Scientist: The target is an HTH tetR-type domain-containing protein from Secundilactobacillus.

Target sequence: MARTKAFEIDEVLDKAMRLFWTQGYEKTSMQDLVDTMGINRKSIYDTFGDKHTLFLKTLKRYDAFATGLFQTASDSETTLIGKLRAIFRSAAFQDPTSPKGCLMVNSATELAVIDPEVGAILKEMFARNQHQFATMLGQAQLRGELATNLDPDALASYLNNAFTGLRVMTKVQPSDQELDQIIDMTLATIKS

Starting binder: DSFKKFLLRQMKKFIKNHFKQFLKDYKALIKNGASDEKFQKLFDFFFDRFDDQIDFYLDLLFE

Structure prediction before any mutation:
């Protein structure tokens, strides 16, 4: 079976990821993938496997993408509150060239309950986000920026939930003021 | 390929910024006269995060 080397695996995987991000797993047909990825059906199967296997690969790619955005936002600031604000604002005020919302969150609502394999990957992705928050909070406690009587793991769980909810809210396009008010209220819980 | 180059750039950025943050936190602990226990927690945070993130990038690079 001939496998073309005329396409870049990374580029076509990115196109598949963005299609699933836009319209979800179930609504995306193999023909939609052929049209978007620009390679024939056989090449998709030979390179990535079936639709389900391809989707799992797109989730892992999205994980790397989202982890990078989180880190970039965190690194742009030096204080705990500054880092958290930058992270939350990066989700609220997405790059206009990206699909709306979050592939991770969208996939959780569509598939997590009914697809154990997708659910396991999503659990790891949510755990990675929580760990990133927990690490920031623990370091802030060492610096004296956060009260030491607070449980950084519990607070990280709260922040991870707030972050998830914000990514849902952005899909209904609230005003910039409303998004900033949500972020301000979220961060107010940390300041106390 | 371009995704592997992207992952390598992200990994380099992480390493640089992780050490920069560690140095900032270390200096703060020195300035505040922190206990040995607080320094140990700082090292634990640093290495735990480093190991998890590097393993994440390596898993993707060798997938």
């Amino acid at each position: 079976m001939a496998r073309t080397k005329a396409f870049e695996i990374d580029e076509v995987l990115d196109k598949a990821m963005r299609l699933f991000w836009t319209q979800g797993y179930e609504k995306t047909s193999m023909q939609d993938l052929v049209d978007t990825m620009g390679i024939n059906r056989k090449s998709i199967y030979d390179t990535f496997g079936d639709k389900h296997t391809l989707f799992l690969k797109t989730l892992k790619r999205y994980d790397a993408f989202a982890t990078g955005l989180f880190q970039t936002a965190s690194d742009s600031e030096t204080t705990l509150i500054g880092k958290l604000r930058a992270i939350f604002r990066s989700a609220a005020f997405q790059d206009p060239t990206s699909p709306k919302g979050c592939l991770m969150v969208n996939s959780a609502t569509e598939l997590a309950v009914i697809d154990p394999e997708v659910g396991a990957i999503l659990k790891e992705m949510f755990a990675r986000n929580q760990h990133q928050f927990a690490t920031m909070l623990g370091q802030a406690q060492l610096r004296g920026e956060l009260a030491t009587n607070l449980d950084p793991d519990a607070l990280a769980s709260y922040l991870n939930n707030a972050f998830t909810g914000l990514r849902v809210m952005t899909k209904v396009q609230p005003s910039d003021q409303e998004l900033d008010q949500i972020i301000d209220m979220t961060l107010a819980t940390i300041k106390s | 390929d371009s995704f592997k180059k992207f992952l390598l750039r992200q990994m380099k950025k992480f390493i640089k910024n992780h050490f920069k943050q560690f140095l900032k936190d270390y200096k703060a602990l020195i300035k505040n006269g922190a206990s040995d226990e607080k320094f140990q927690k700082l090292f634990d945070f640093f290495f735990d995060r480093f190991d998890d993130q590097i393993d994440f990038y390596l898993d993707l690079l060798f997938e």

Colleague: All structures here are computed, so every effect on binding is a prediction rather than a measurement.

Scientist: Is the first trial, D25->M in the binder, expected to enhance or reduce affinity?

Colleague: It is expected to reduce it. Neither version has a reliable placement on the target, so contacts cannot say why. The starting sequence remains the working design.

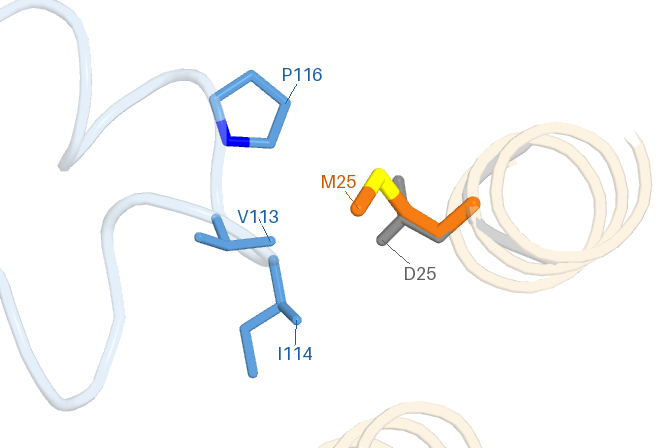
D25->M near target V113, I114 and P116, with the old binder laid onto the new pose (old side chain gray, new orange, target residues blue). Here and below, any dashes link polar atoms that lie close in one sampled model; only those that persist from model to model count as bonds in the text.

Scientist: Is the R49->D variant predicted to bind more strongly?

Colleague: No, it appears comparable. The charge reverses in the binder's second helix, but the pose stays uncertain, and the substitution is not kept.

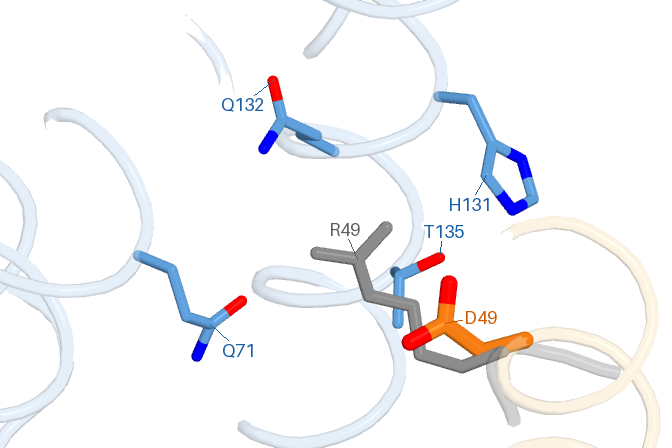
R49->D with target Q71, H131, Q132 and T135.

Scientist: In which direction does Q21->W + Q53->R push predicted binding?

Colleague: Downward. One helix gains a bulky ring and the other a positive charge, still without a dependable pose to interpret.

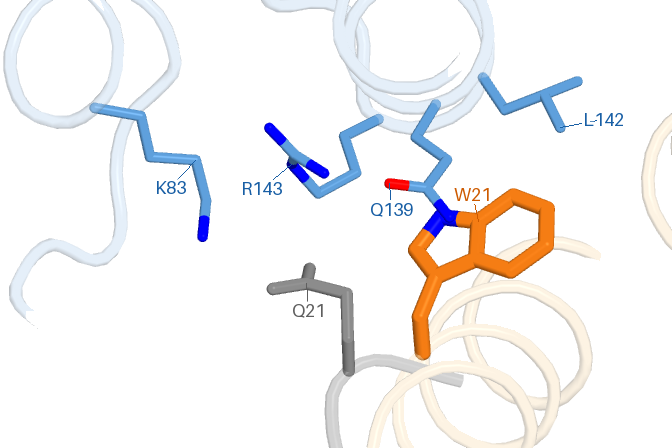
Q21->W with target K83, Q139, L142 and R143.

Scientist: What is S2->P + A28->L expected to do to affinity?

Colleague: Enhance it greatly, and a credible pose emerges. In the first helix, P2 grazes target D10, while L28 rests against target R143. Leucine may reach the hydrocarbon part of that arginine better than alanine, and proline may suit the start of a helix, but their contributions cannot be separated. This becomes the working design.

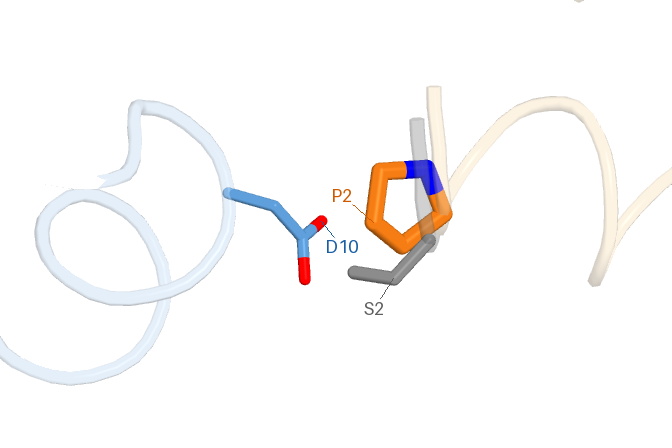
S2->P with target D10.

Scientist: Does the F3->E variant look like a stronger binder?

Colleague: No, it is predicted to be far weaker. F3 lies against target R61 and A64, and with glutamate the pose becomes uncertain. This spot seems to need a nonpolar surface more than a charge partner for the arginine.

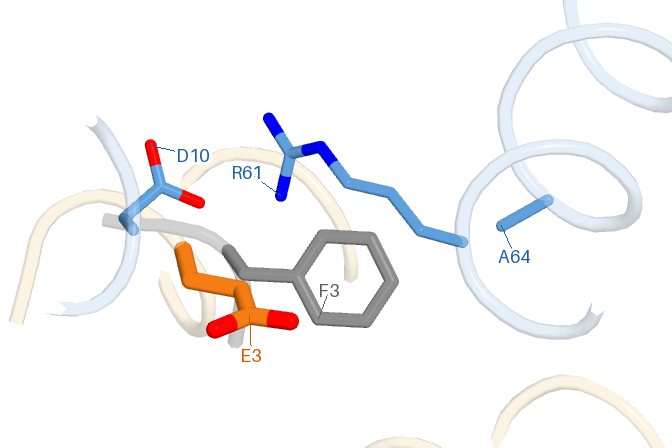
F3->E with target D10, R61 and A64.

Scientist: Which way does K41->W + Y57->S move predicted binding?

Colleague: Sharply down. In the working design, K41 leans on target L142 and Y57 hydrogen-bonds to target Q71. The variant has no clear placement. Tryptophan may be too bulky or serine too short; this trial cannot tell which.

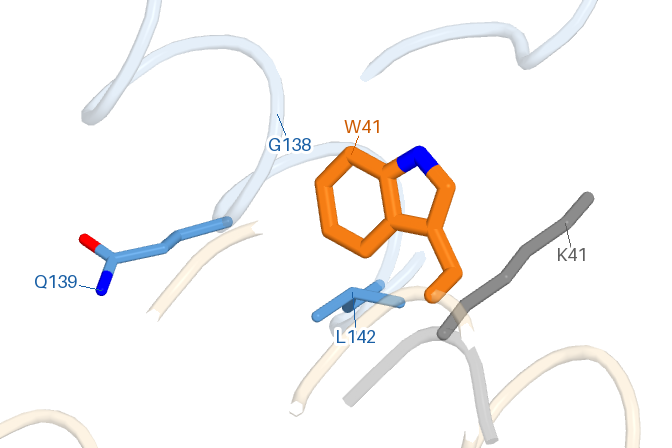
K41->W with target G138, Q139 and L142.

Scientist: Is D25->S + D52->R expected to raise or lower affinity?

Colleague: To lower it. D25 forms a salt bridge with target R143, which serine only brushes. R52 does hydrogen-bond to and lie against target H131, where aspartate made marginal contact, and binder K13 gains a hydrogen bond to target T72. Plausibly those gains do not repay the lost charge pair, though arginine may carry its own cost.

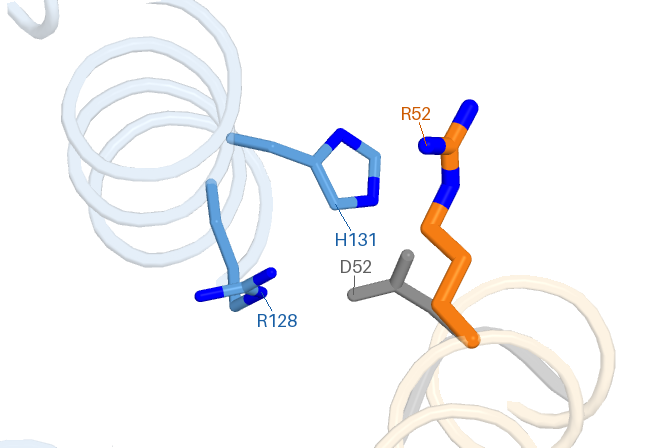
D52->R with target R128 and H131.

Scientist: Is the F6->L + F14->S variant predicted to bind more tightly?

Colleague: No, much more weakly. F6 just reaches target A64 and F14 sits against target Q71; without both rings, the pose is unreliable. They might support the binder's own fold as well as the interface.

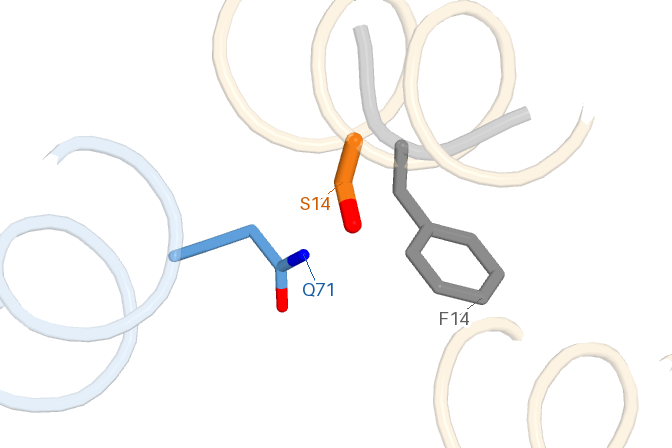
F14->S with target Q71.

Scientist: Where does F3->N + D48->S take predicted binding?

Colleague: Far downward, with no settled pose. It removes both the ring against target R61 and A64 and the aspartate that hydrogen-bonds to target H131. That fits the earlier result with a polar residue at position 3, but leaves the importance of D48 open.

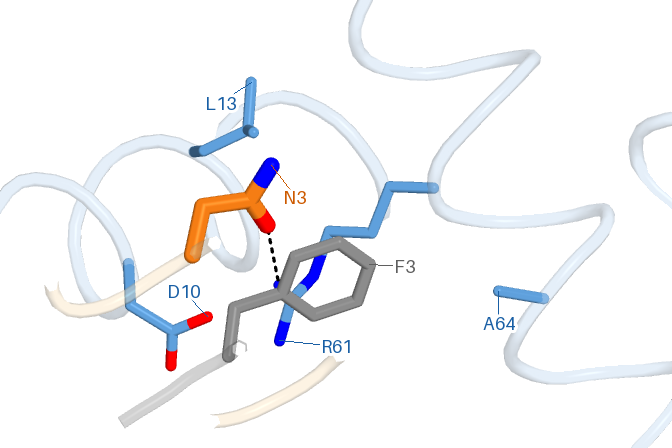
F3->N with target D10, L13, R61 and A64.

Scientist: Should K41->I alone enhance or reduce affinity?

Colleague: A large reduction is expected, and the placement becomes doubtful. Isoleucine looks like a natural partner for target L142, but lysine's long, flexible chain may make that contact while keeping its charge in water. Neither isoleucine nor the earlier tryptophan can do that.

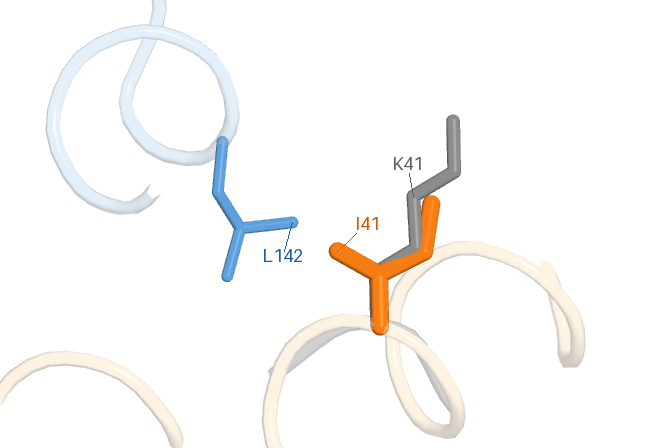
K41->I with target L142.

Scientist: Is the F45->I variant predicted to bind more strongly?

Colleague: Yes, it appears to. F45 covers target G138, Q139 and L142; I45 keeps the glycine and glutamine but trades L142 for T135. Binder F6 now packs against target A64, and R49 hydrogen-bonds to target Q71, which F14 and Y57 release. The smaller side chain may let the helices settle differently. I45 joins the working design.

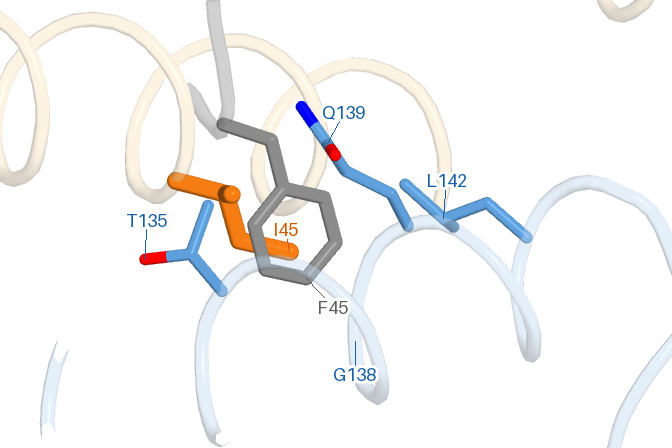
F45->I with target T135, G138, Q139 and L142.

Scientist: In which direction does Q21->H + K38->N shift predicted binding?

Colleague: Downward. Q21 skims target K83, Q139 and R143, whereas histidine skims D75 and K83. Position 38 touches target L142 either way. Such modest changes do not explain the decline.

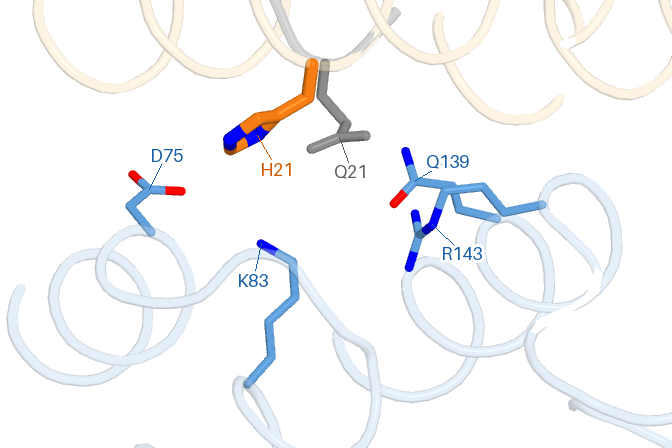
Q21->H with target D75, K83, Q139 and R143.

Scientist: What effect on affinity is expected from F56->K?

Colleague: A steep reduction. The binder's ring nestles among target D63, A64, T67 and R128, and with lysine no trustworthy pose remains. Lysine lacks that broad, flat surface, and its charge may be unwelcome beside R128.

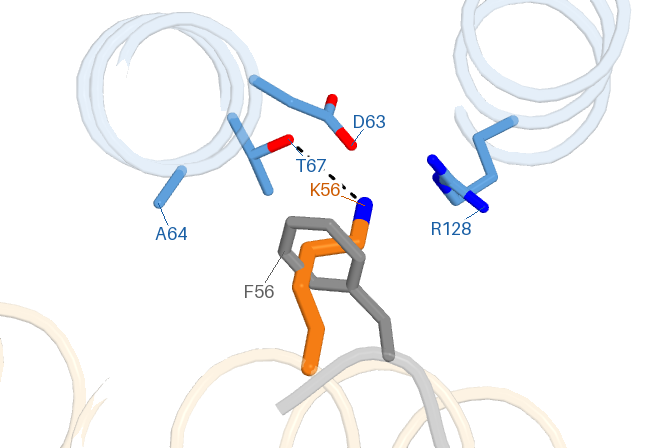
F56->K with target D63, A64, T67 and R128.

Scientist: Does L42->D + F56->H give a stronger predicted binder?

Colleague: No, a far weaker one, again without a clear pose. Aspartate puts a charge where L42 meets target L142, and histidine offers a smaller, more polar ring to the patch around target A64 and T67. Either could be responsible.

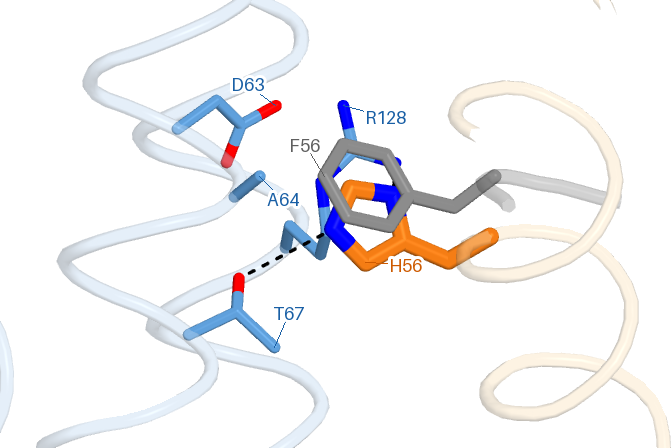
F56->H with target D63, A64, T67 and R128.

Scientist: Which way does Q21->K push predicted binding?

Colleague: Strongly downward. Glutamine's light contacts give way to a positive charge close to target K83, so repulsion is a likely cause of this drop. Elsewhere, binder F6, N17 and R49 lose their contacts with target F65, D75 and Q71, respectively.

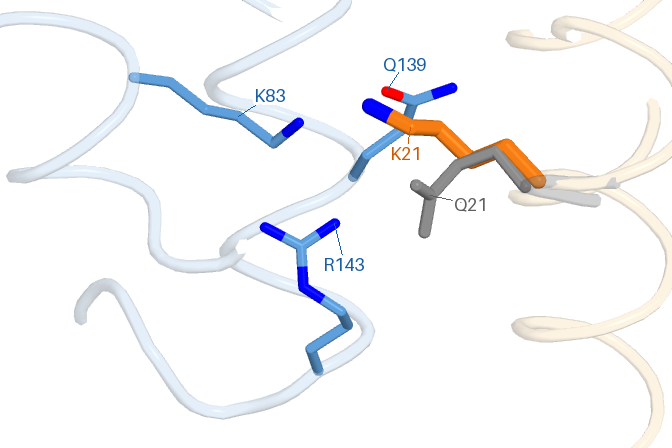
Q21->K with target K83, Q139 and R143.

Scientist: Is D52->V + F56->Y expected to enhance or reduce affinity?

Colleague: To enhance it. Valine gives up the hydrogen bond that D52 makes to target H131 in the working design, but packs against both H131 and R128. Tyrosine keeps a ring against target T67 and R128 and adds hydrogen bonds to D63 and the backbone of A64. Binder I45 loses target T135, and R49 loses its bond to Q71. The new packing and polar contacts may outweigh those losses, though neither substitution is isolated. Both enter the working design.

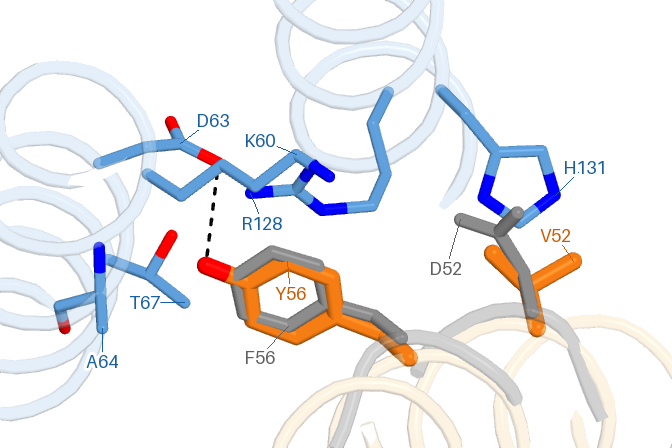
D52->V + F56->Y with target K60, D63, A64, T67, R128 and H131.

Scientist: Is the H18->Y + L28->E variant predicted to bind more strongly?

Colleague: No, it appears much weaker. Y18 turns a faint touch on target Q139 into a hydrogen bond, and target L142 gains binder I45 while losing K38. E28 makes no lasting target contact, where leucine rested on R143. Losing that packing may be the problem, but tyrosine could contribute too.

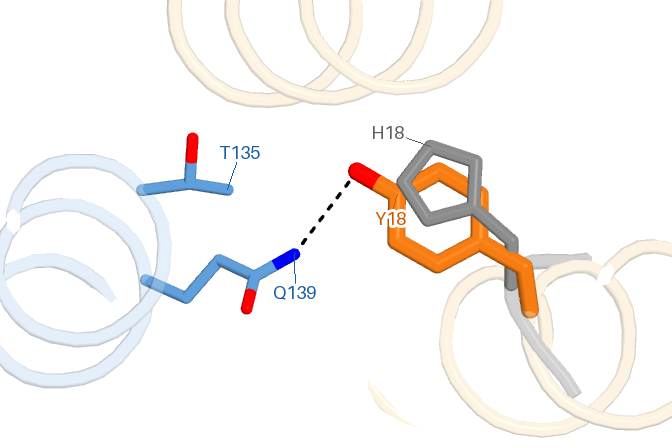
H18->Y with target T135 and Q139.

Scientist: Which design is best overall?

Colleague: The one carrying S2->P + A28->L + F45->I + D52->V + F56->Y. It has a confidently modelled interface and is predicted to bind far better than the start.

Final binder: DPFKKFLLRQMKKFIKNHFKQFLKDYKLLIKNGASDEKFQKLFDIFFDRFDVQIDYYLDLLFE

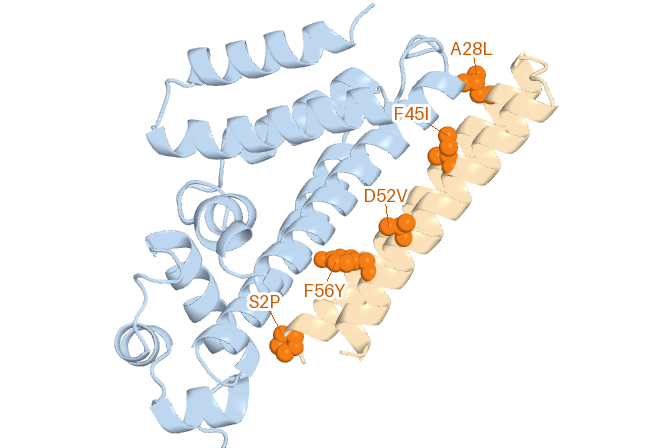
The final complex, with the target pale blue, the binder pale orange and side chains that differ from the start as orange spheres.

Scientist: So what does this target want from a binder?

Colleague: The predictions favor aromatic rings at binder positions 3 and 6, against target A64 and F65, and phenylalanine or tyrosine at 56, by T67 and R128. Tyrosine there can also hydrogen-bond to target D63. Along the second helix, they favor compact nonpolar side chains: isoleucine at 45 over target G138 and Q139, and valine at 52, at least alongside Y56. Target L142 is covered by binder L42 and the long chains of K38 and K41, while target R143 takes a salt bridge from D25 and packing from L28. Binder K13, N17 and D48 add hydrogen bonds to target T72, D75 and H131, respectively.

The clearest things to avoid are glutamate at binder position 3, isoleucine at 41, and lysine at 21 or 56. Paired substitutions also caution against charge at 28 or 42. Even beside target R61 and R143, the predictions lean toward keeping a nonpolar contact over swapping it for an opposite charge.